# Reading a minibinder's interface with a DUF3883 domain

The surface this binder covers is a stretch of β-strands and neighbouring loops on a DUF3883 domain-containing protein from *Bradyrhizobium*. The binder, 94 residues long, pairs its second strand with a target strand, lays its first helix across a largely hydrophobic patch, and reaches a loop with its third helix. All structures and binding effects here are model predictions, and experiments might disagree.

Target sequence: MDGDGYGYDVRSFEPDGQERLLEIKTTCGHERTPFWLTKREVDVAEARSDKYRVRRVFHFRNHAQMFEIAPPLEDALFMTPTTYSAVPR

Starting binder sequence: QIFSVSFSFEGYKYIVEKSSPGVLLDKLVSALLVLAIEIQNKPKKERIKLNAKLKELLIKIVKKLEKIPEISDKQIKEFKIIANVAINRVYKNQ

Modelled complex:
Amino acid sequence: MDGDGYGYDVRSFEPDGQERLLEIKTTCGHERTPFWLTKREVDVAEARSDKYRVRRVFHFRNHAQMFEIAPPLEDALFMTPTTYSAVPR
Amino acid sequence: QIFSVSFSFEGYKYIVEKSSPGVLLDKLVSALLVLAIEIQNKPKKERIKLNAKLKELLIKIVKKLEKIPEISDKQIKEFKIIANVAINRVYKNQ
């Protein structure tokens, strides 16, 4: 699978071997600034909910901080689907 | 084709794999940024040692990137600049 199709940025392994799948979302804005999730990212978060984590980095250029979002993503995020499926008539 | 860099930091192991050299480099910067922020959340007496280790990690990552022929010398130079800027911004603004 290519890097764009993985649905996460980084695999990490804790010292005990526990795997995490990390998605890193950065913004120069504040902690509530919206960000994009692809369908693939949402699908992987649901399929690997025990391992998937979003690391949200905010104020990237000035006093950068971060927090972590664990699935179910809908518990922590208001998500609006924005993709269209289209078929010729 | 998959481009991959793996590394260890403070007992954790990390693997970044992407189908594009440019995307790989971007995500390596992102990973280093996360580590820099985590270090700044540690007690002050731990930060000096951890920041030095993070700089050593950056050097090790660059050496691994030099072994990937699809990544140009220009891309590696730009990666070093961007990664150092990102890391230094975390420290200067704390």

Each candidate mutates the best design so far, initially the starting binder, and is compared with it.

## Candidate 1

Is changing tyrosine 14 to arginine, valine 23 to alanine and lysine 27 to methionine bad news for binding? Yes, the prediction is far worse, and the mutations are dropped.

Beforehand, the binder's strand residue Tyr14 rests on target Val10 and Ser12. In its first helix, Val23 grazes target Asp4 and Lys27 forms a salt bridge with target Asp9. Uncharged methionine cannot make that bridge, a plausible cost, but the mutations come together and the candidate has no reliable placement to inspect.

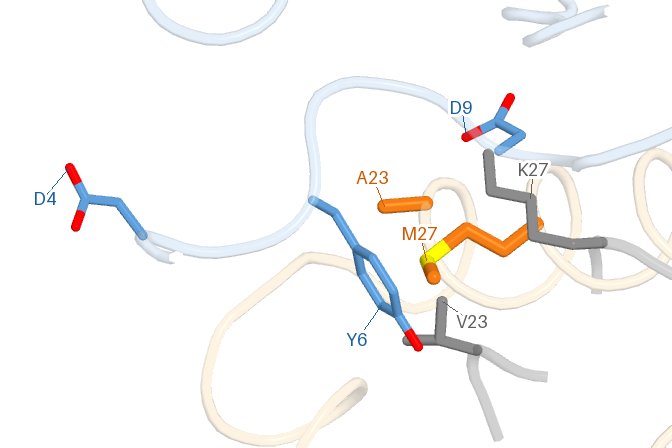
Lysine 27 to methionine and valine 23 to alanine near target Asp4, Tyr6 and Asp9, with old side chains gray, new ones orange and target residues blue. Each close-up shows one of several predicted models, with close polar atoms joined by dashes; the text follows the consensus of the predictions, so the two can differ.

## Candidate 2

Are tyrosine 12 to phenylalanine, tyrosine 14 to phenylalanine and valine 23 to proline together a gain, a loss or a wash? A predicted wash, so none is kept.

Both rings retain their target partners, Glu14 and Pro15 for position 12 and Val10 and Ser12 for position 14, suggesting that the hydroxyls add little. Pro23 only brushes the target's N-terminus. Binder Ile15 and Lys18 lose some contacts without evident net cost.

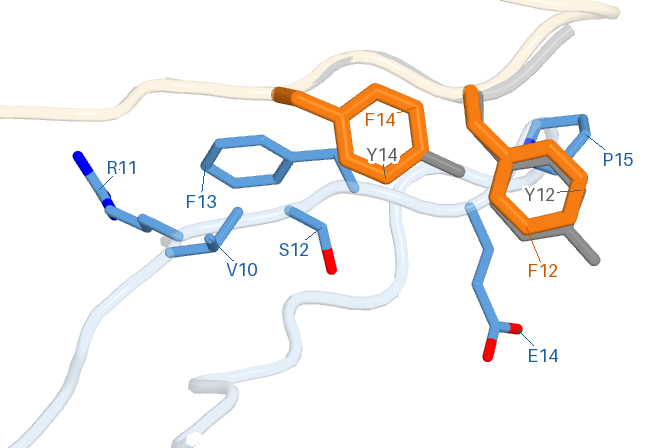
Tyrosine 12 to phenylalanine and tyrosine 14 to phenylalanine along target Val10 through Pro15.

## Candidate 3

Does lysine 18 to serine strengthen or weaken the complex? It is predicted to strengthen it, and this becomes the best design so far.

At the end of the binder's second strand, Lys18 hydrogen-bonds to the backbone of target Tyr8 and Asp9. Ser18 instead touches and hydrogen-bonds to target Asp4. Binder Lys27 switches its salt bridge from Asp9 to Asp4, binder Val23 settles against Asp4, and binder Ile15 gains contact with target Arg11. The smaller side chain probably lets the acidic loop nestle closer.

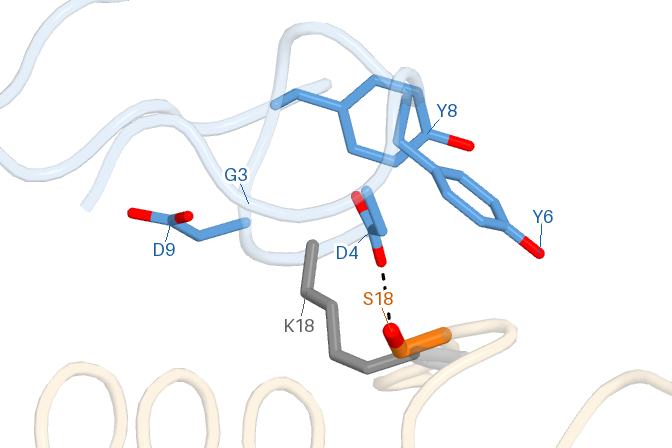
Lysine 18 to serine near target Asp4, Tyr6, Tyr8 and Asp9.

## Candidate 4

Should we keep or toss glutamate 17 to arginine? Toss it, since predicted binding worsens.

Either side chain at this strand position lies against target Tyr6, but arginine brings positive charge close to target Arg11. Repulsion may explain why binder Ile15 loses its contact with Arg11. Binder Val23 also leaves target Asp4, and Lys27 loses a hydrogen bond to the backbone of target Tyr8. A new contact between binder Ala86 and target Phe60 does not compensate.

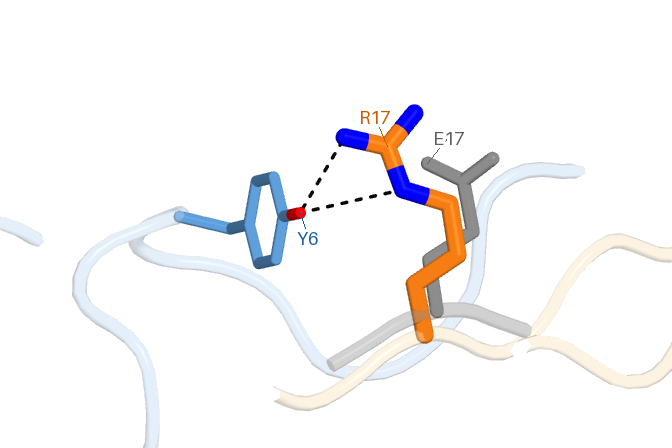
Glutamate 17 to arginine beside target Tyr6.

## Candidate 5

How does asparagine 93 to histidine rate for binding? Most likely neutral, by prediction, and it is not kept.

Near the end of the binder's third helix, Asn93 hydrogen-bonds to the backbone of target Arg61 and rests on target His63. Histidine only skims target Asn62 and His63, while binder Ala86 picks up target Phe60. The lost bond seems inexpensive.

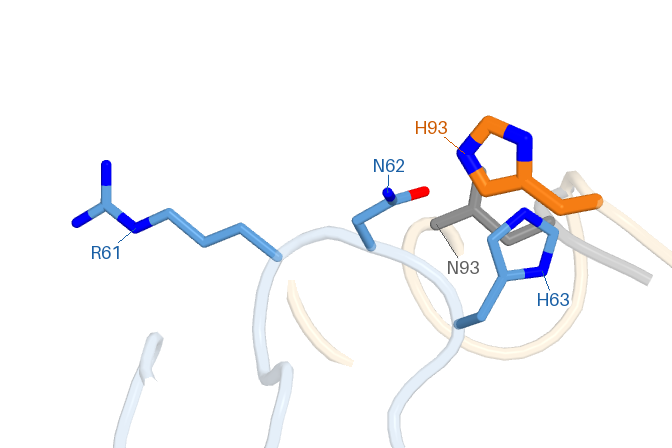
Asparagine 93 to histidine beside target Arg61, Asn62 and His63.

## Candidate 6

Is it true or false that glutamate 10 to aspartate makes the binder hold less tightly? False: predicted binding is roughly equal, and Glu10 stays.

Neither version of this binder loop residue makes lasting contact with the target, so shortening it while preserving its charge has little to disturb.

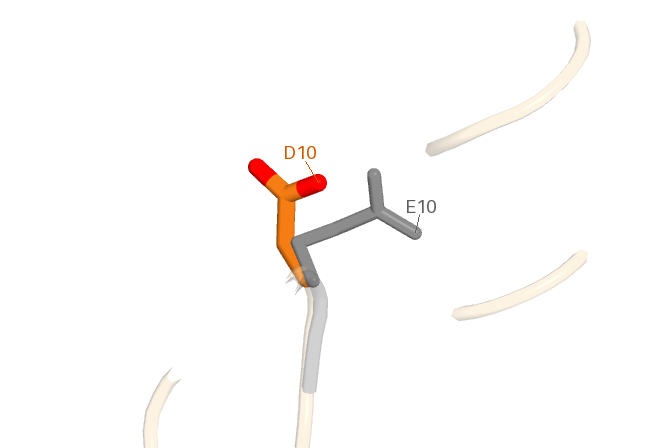
Glutamate 10 to aspartate, with no target residue close enough to draw.

## Candidate 7

Is changing lysine 27 to tyrosine, valine 34 to lysine and isoleucine 37 to valine bad news? Yes, predicted binding is far worse, and all are discarded.

These positions lie in the binder's first helix. Lys27 engages target Asp4, Tyr8 and Asp9; Val34 covers target Ile24 and Met66; Ile37 sits against target Val57, Ala64, Gln65 and Met66. The mutations remove a salt-bridging charge, put a charge on a hydrophobic patch and shrink a well-packed side chain. Any could hurt, and no dependable docked structure emerges to separate them.

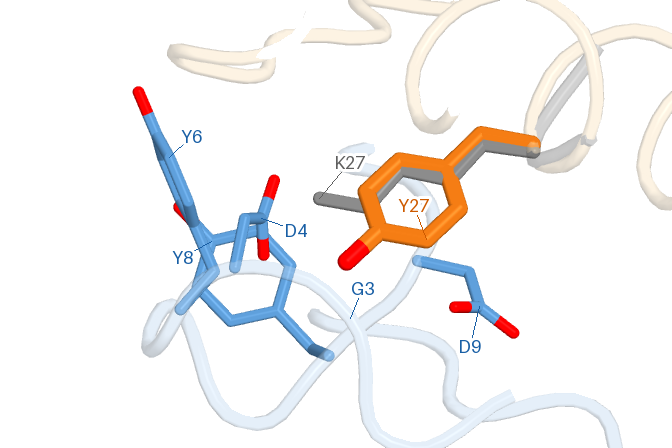
Lysine 27 to tyrosine, laid onto the earlier design's pose, near target Asp4, Tyr8 and Asp9.

## Candidate 8

Do lysine 13 to arginine, glutamine 40 to leucine and valine 90 to glutamine add up to a gain, a loss or a wash? The model calls it a wash, and none carries forward.

Binder position 13 still rests on target Phe13 and pairs with it backbone to backbone, a bond that needs no particular side chain. Leucine cannot replace binder Gln40's hydrogen bond to the backbone of target Ala64, and position 90 remains peripheral. Binder Ile15 also loses touch with target Arg11.

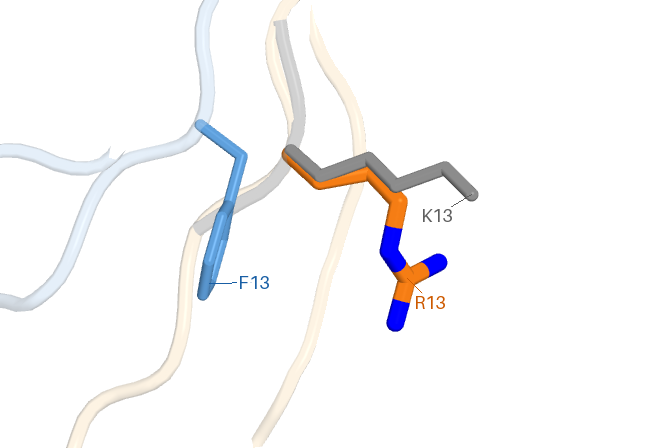
Lysine 13 to arginine beside target Phe13.

## Candidate 9

Does isoleucine 37 to leucine strengthen or weaken the complex? Neither, according to the prediction, so Ile37 stays.

Leucine keeps target Val57, Ala64 and Met66 but loses Gln65, while binder Leu33 gains contact with target Val57. The patch apparently accepts a differently branched hydrophobic residue of equal size.

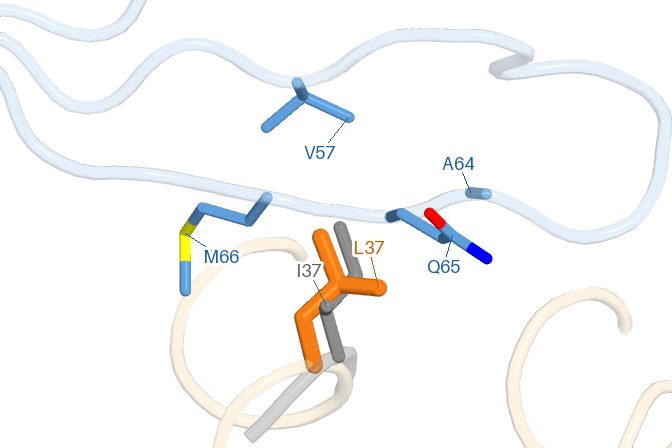
Isoleucine 37 to leucine against target Val57, Ala64, Gln65 and Met66.

## Candidate 10

Should we keep or toss the combination of tyrosine 12 to lysine, alanine 86 to asparagine and asparagine 93 to histidine? Keep it: predicted binding improves, making this the best design so far.

Binder Tyr12 lies against target Glu14 and Pro15; lysine gives up Pro15 but forms a salt bridge with Glu14. In the third helix, Asn86 reaches target Phe60, which Ala86 does not steadily touch. His93 trades the hydrogen bond to target Arg61 for one from its own backbone to target His63. Since His93 alone is neutral in candidate 5, positions 12 and 86 are likelier contributors, though neither is isolated.

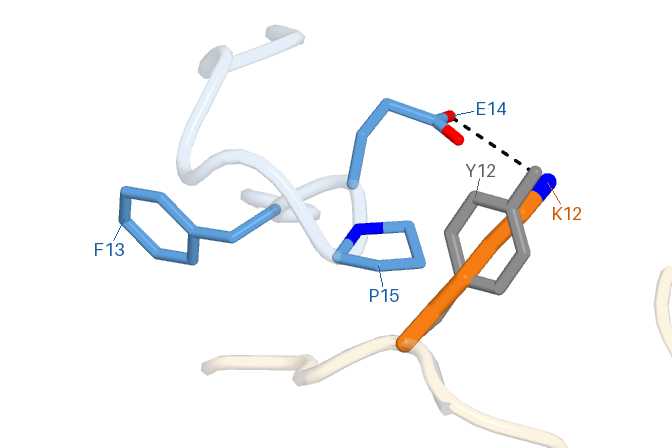
Tyrosine 12 to lysine beside target Phe13, Glu14 and Pro15.

## Candidate 11

How would you rate glutamine 40 to serine? Its predicted effect is most likely neutral, and Gln40 remains.

Serine appears too short to reach from the first helix to the backbone of target Ala64, while binder Glu38 gains contact with target Met66. As in candidate 8, Gln40's hydrogen bond looks dispensable.

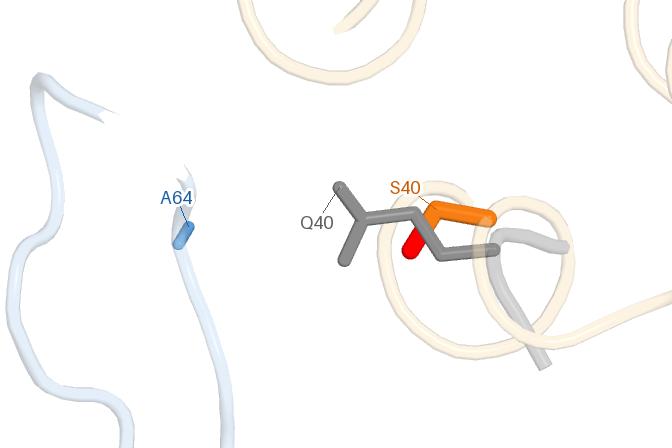
Glutamine 40 to serine near target Ala64.

## Candidate 12

Is it true or false that the tyrosine 14 to phenylalanine variant binds less tightly? False: computed binding is about the same, so Tyr14 stays.

The ring still covers target Val10 and Ser12. Tested alone, this mutation supports the idea that the hydroxyl contributes little.

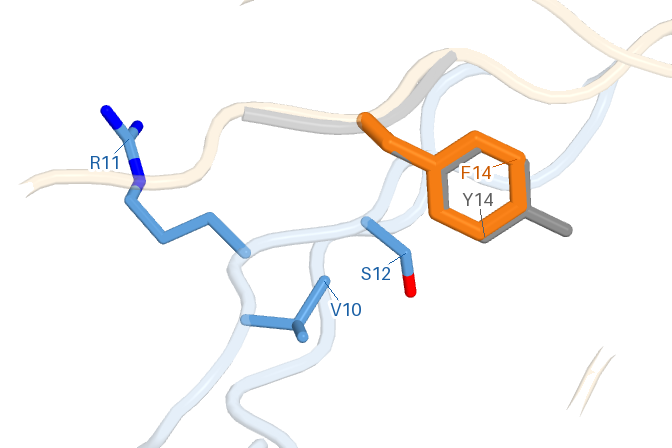
Tyrosine 14 to phenylalanine over target Val10, Arg11 and Ser12.

## Candidate 13

Is reverting histidine 93 to asparagine bad news? No, it is predicted to be neither good nor bad, and His93 is retained.

Both residues touch target His63 and hydrogen-bond to it through their backbone. Candidate 10's gain therefore seems to come from binder Lys12, Asn86 or both.

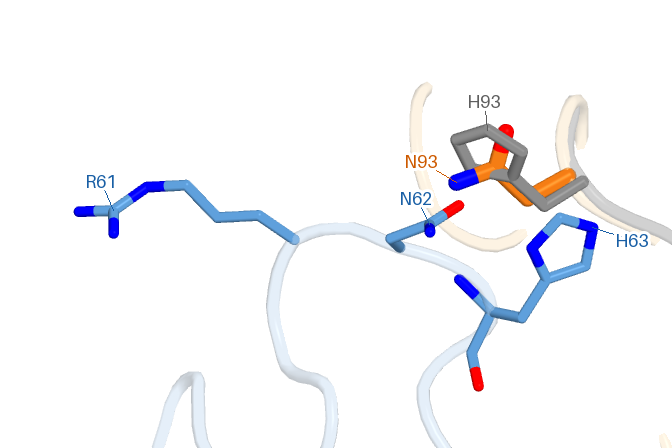
Histidine 93 to asparagine near target Arg61, Asn62 and His63.

## Candidate 14

Is valine 23 to alanine a gain, a loss or a wash? A wash in the model, leaving Val23 in place.

Alanine still touches target Asp4, so bulk seems unnecessary here. That makes it a less likely cause of candidate 1's decline, although the surrounding design has changed.

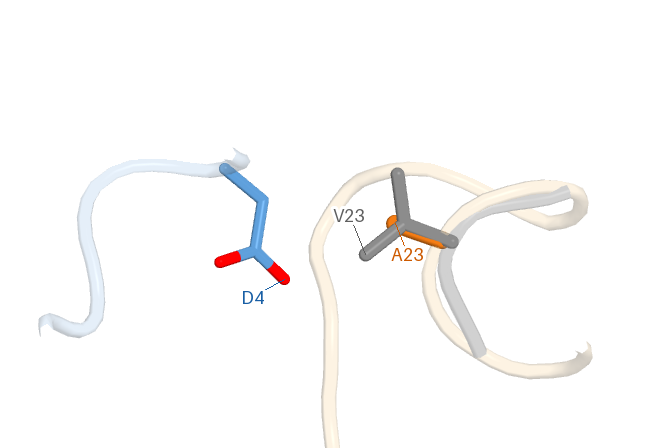
Valine 23 to alanine beside target Asp4.

## Candidate 15

Do lysine 13 to leucine, tyrosine 14 to lysine and valine 23 to histidine strengthen or weaken the complex? They are predicted to do neither and are not adopted.

Binder Leu13 preserves the backbone pairing and contact with target Phe13, and His23 still meets target Asp4. Binder Lys14 lies along target Val10 and Ser12, adding a hydrogen bond to Ser12. Position 14 thus tolerates a positive charge here, shifting suspicion in candidate 1 toward the loss of binder Lys27, without proving it.

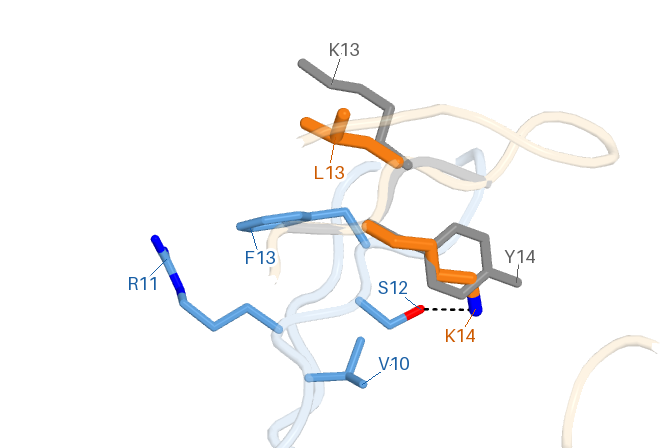
Tyrosine 14 to lysine and lysine 13 to leucine along target Val10 through Phe13.

## Candidate 16

Should we keep or toss glutamate 17 to serine? Either would do, as predicted binding barely moves; Glu17 stays.

Serine maintains the contact with target Tyr6. Because removing the negative charge costs little, candidate 4's decline probably reflects arginine's positive charge or bulk.

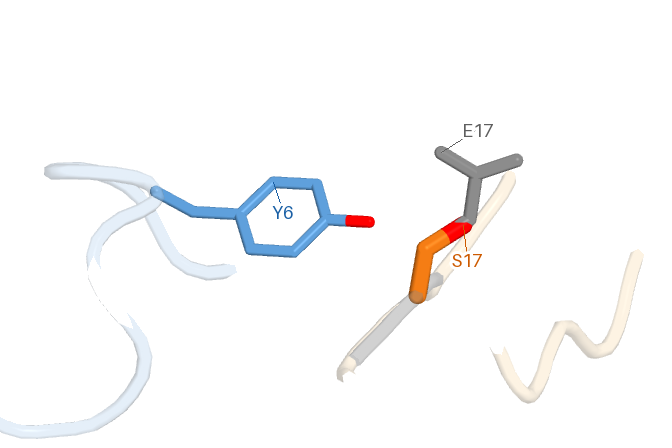
Glutamate 17 to serine beside target Tyr6.

## The best design overall

Candidate 10 finishes best, with a confidently modelled interface and far better predicted binding than the start. It carries lysine 18 to serine, tyrosine 12 to lysine, alanine 86 to asparagine and asparagine 93 to histidine.

Final binder sequence: QIFSVSFSFEGKKYIVESSSPGVLLDKLVSALLVLAIEIQNKPKKERIKLNAKLKELLIKIVKKLEKIPEISDKQIKEFKIIANVNINRVYKHQ

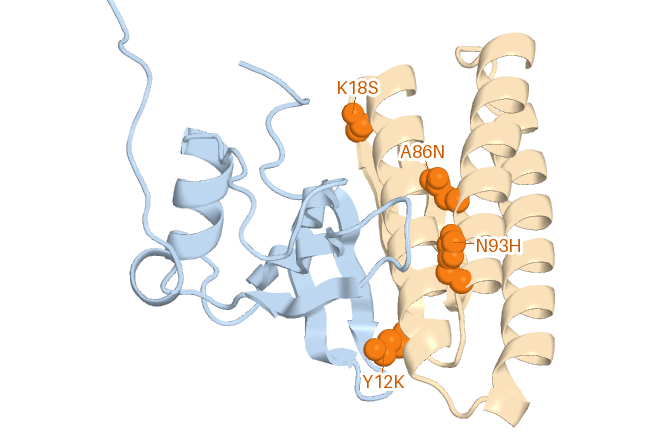
The whole final complex, with the target pale blue, the binder pale orange and side chains that differ from the start as orange spheres.

## What this target wants

The predictions favor a binder strand whose positions 13 and 15 pair through their backbones with target Phe13 and Arg11. Around target Asp4, they favor a small hydrogen-bonding serine at binder position 18 and a lysine at 27. Along the first helix, they favor keeping hydrophobic Leu33, Val34 and Ile37 (or leucine) over target Ile24, Val57, Phe60 and Met66, with binder Glu38 bridging to target Arg55. Binder Lys12 opposite target Glu14 and Asn86 against target Phe60 are favored as a pair.

Binder positions 10, 13, 14, 23, 40 and 93 each tolerate some substitution. The predictions disfavor arginine at 17, near target Arg11. They also caution against replacing Lys27 or putting a charge at 34, although those mutations appear only in combinations.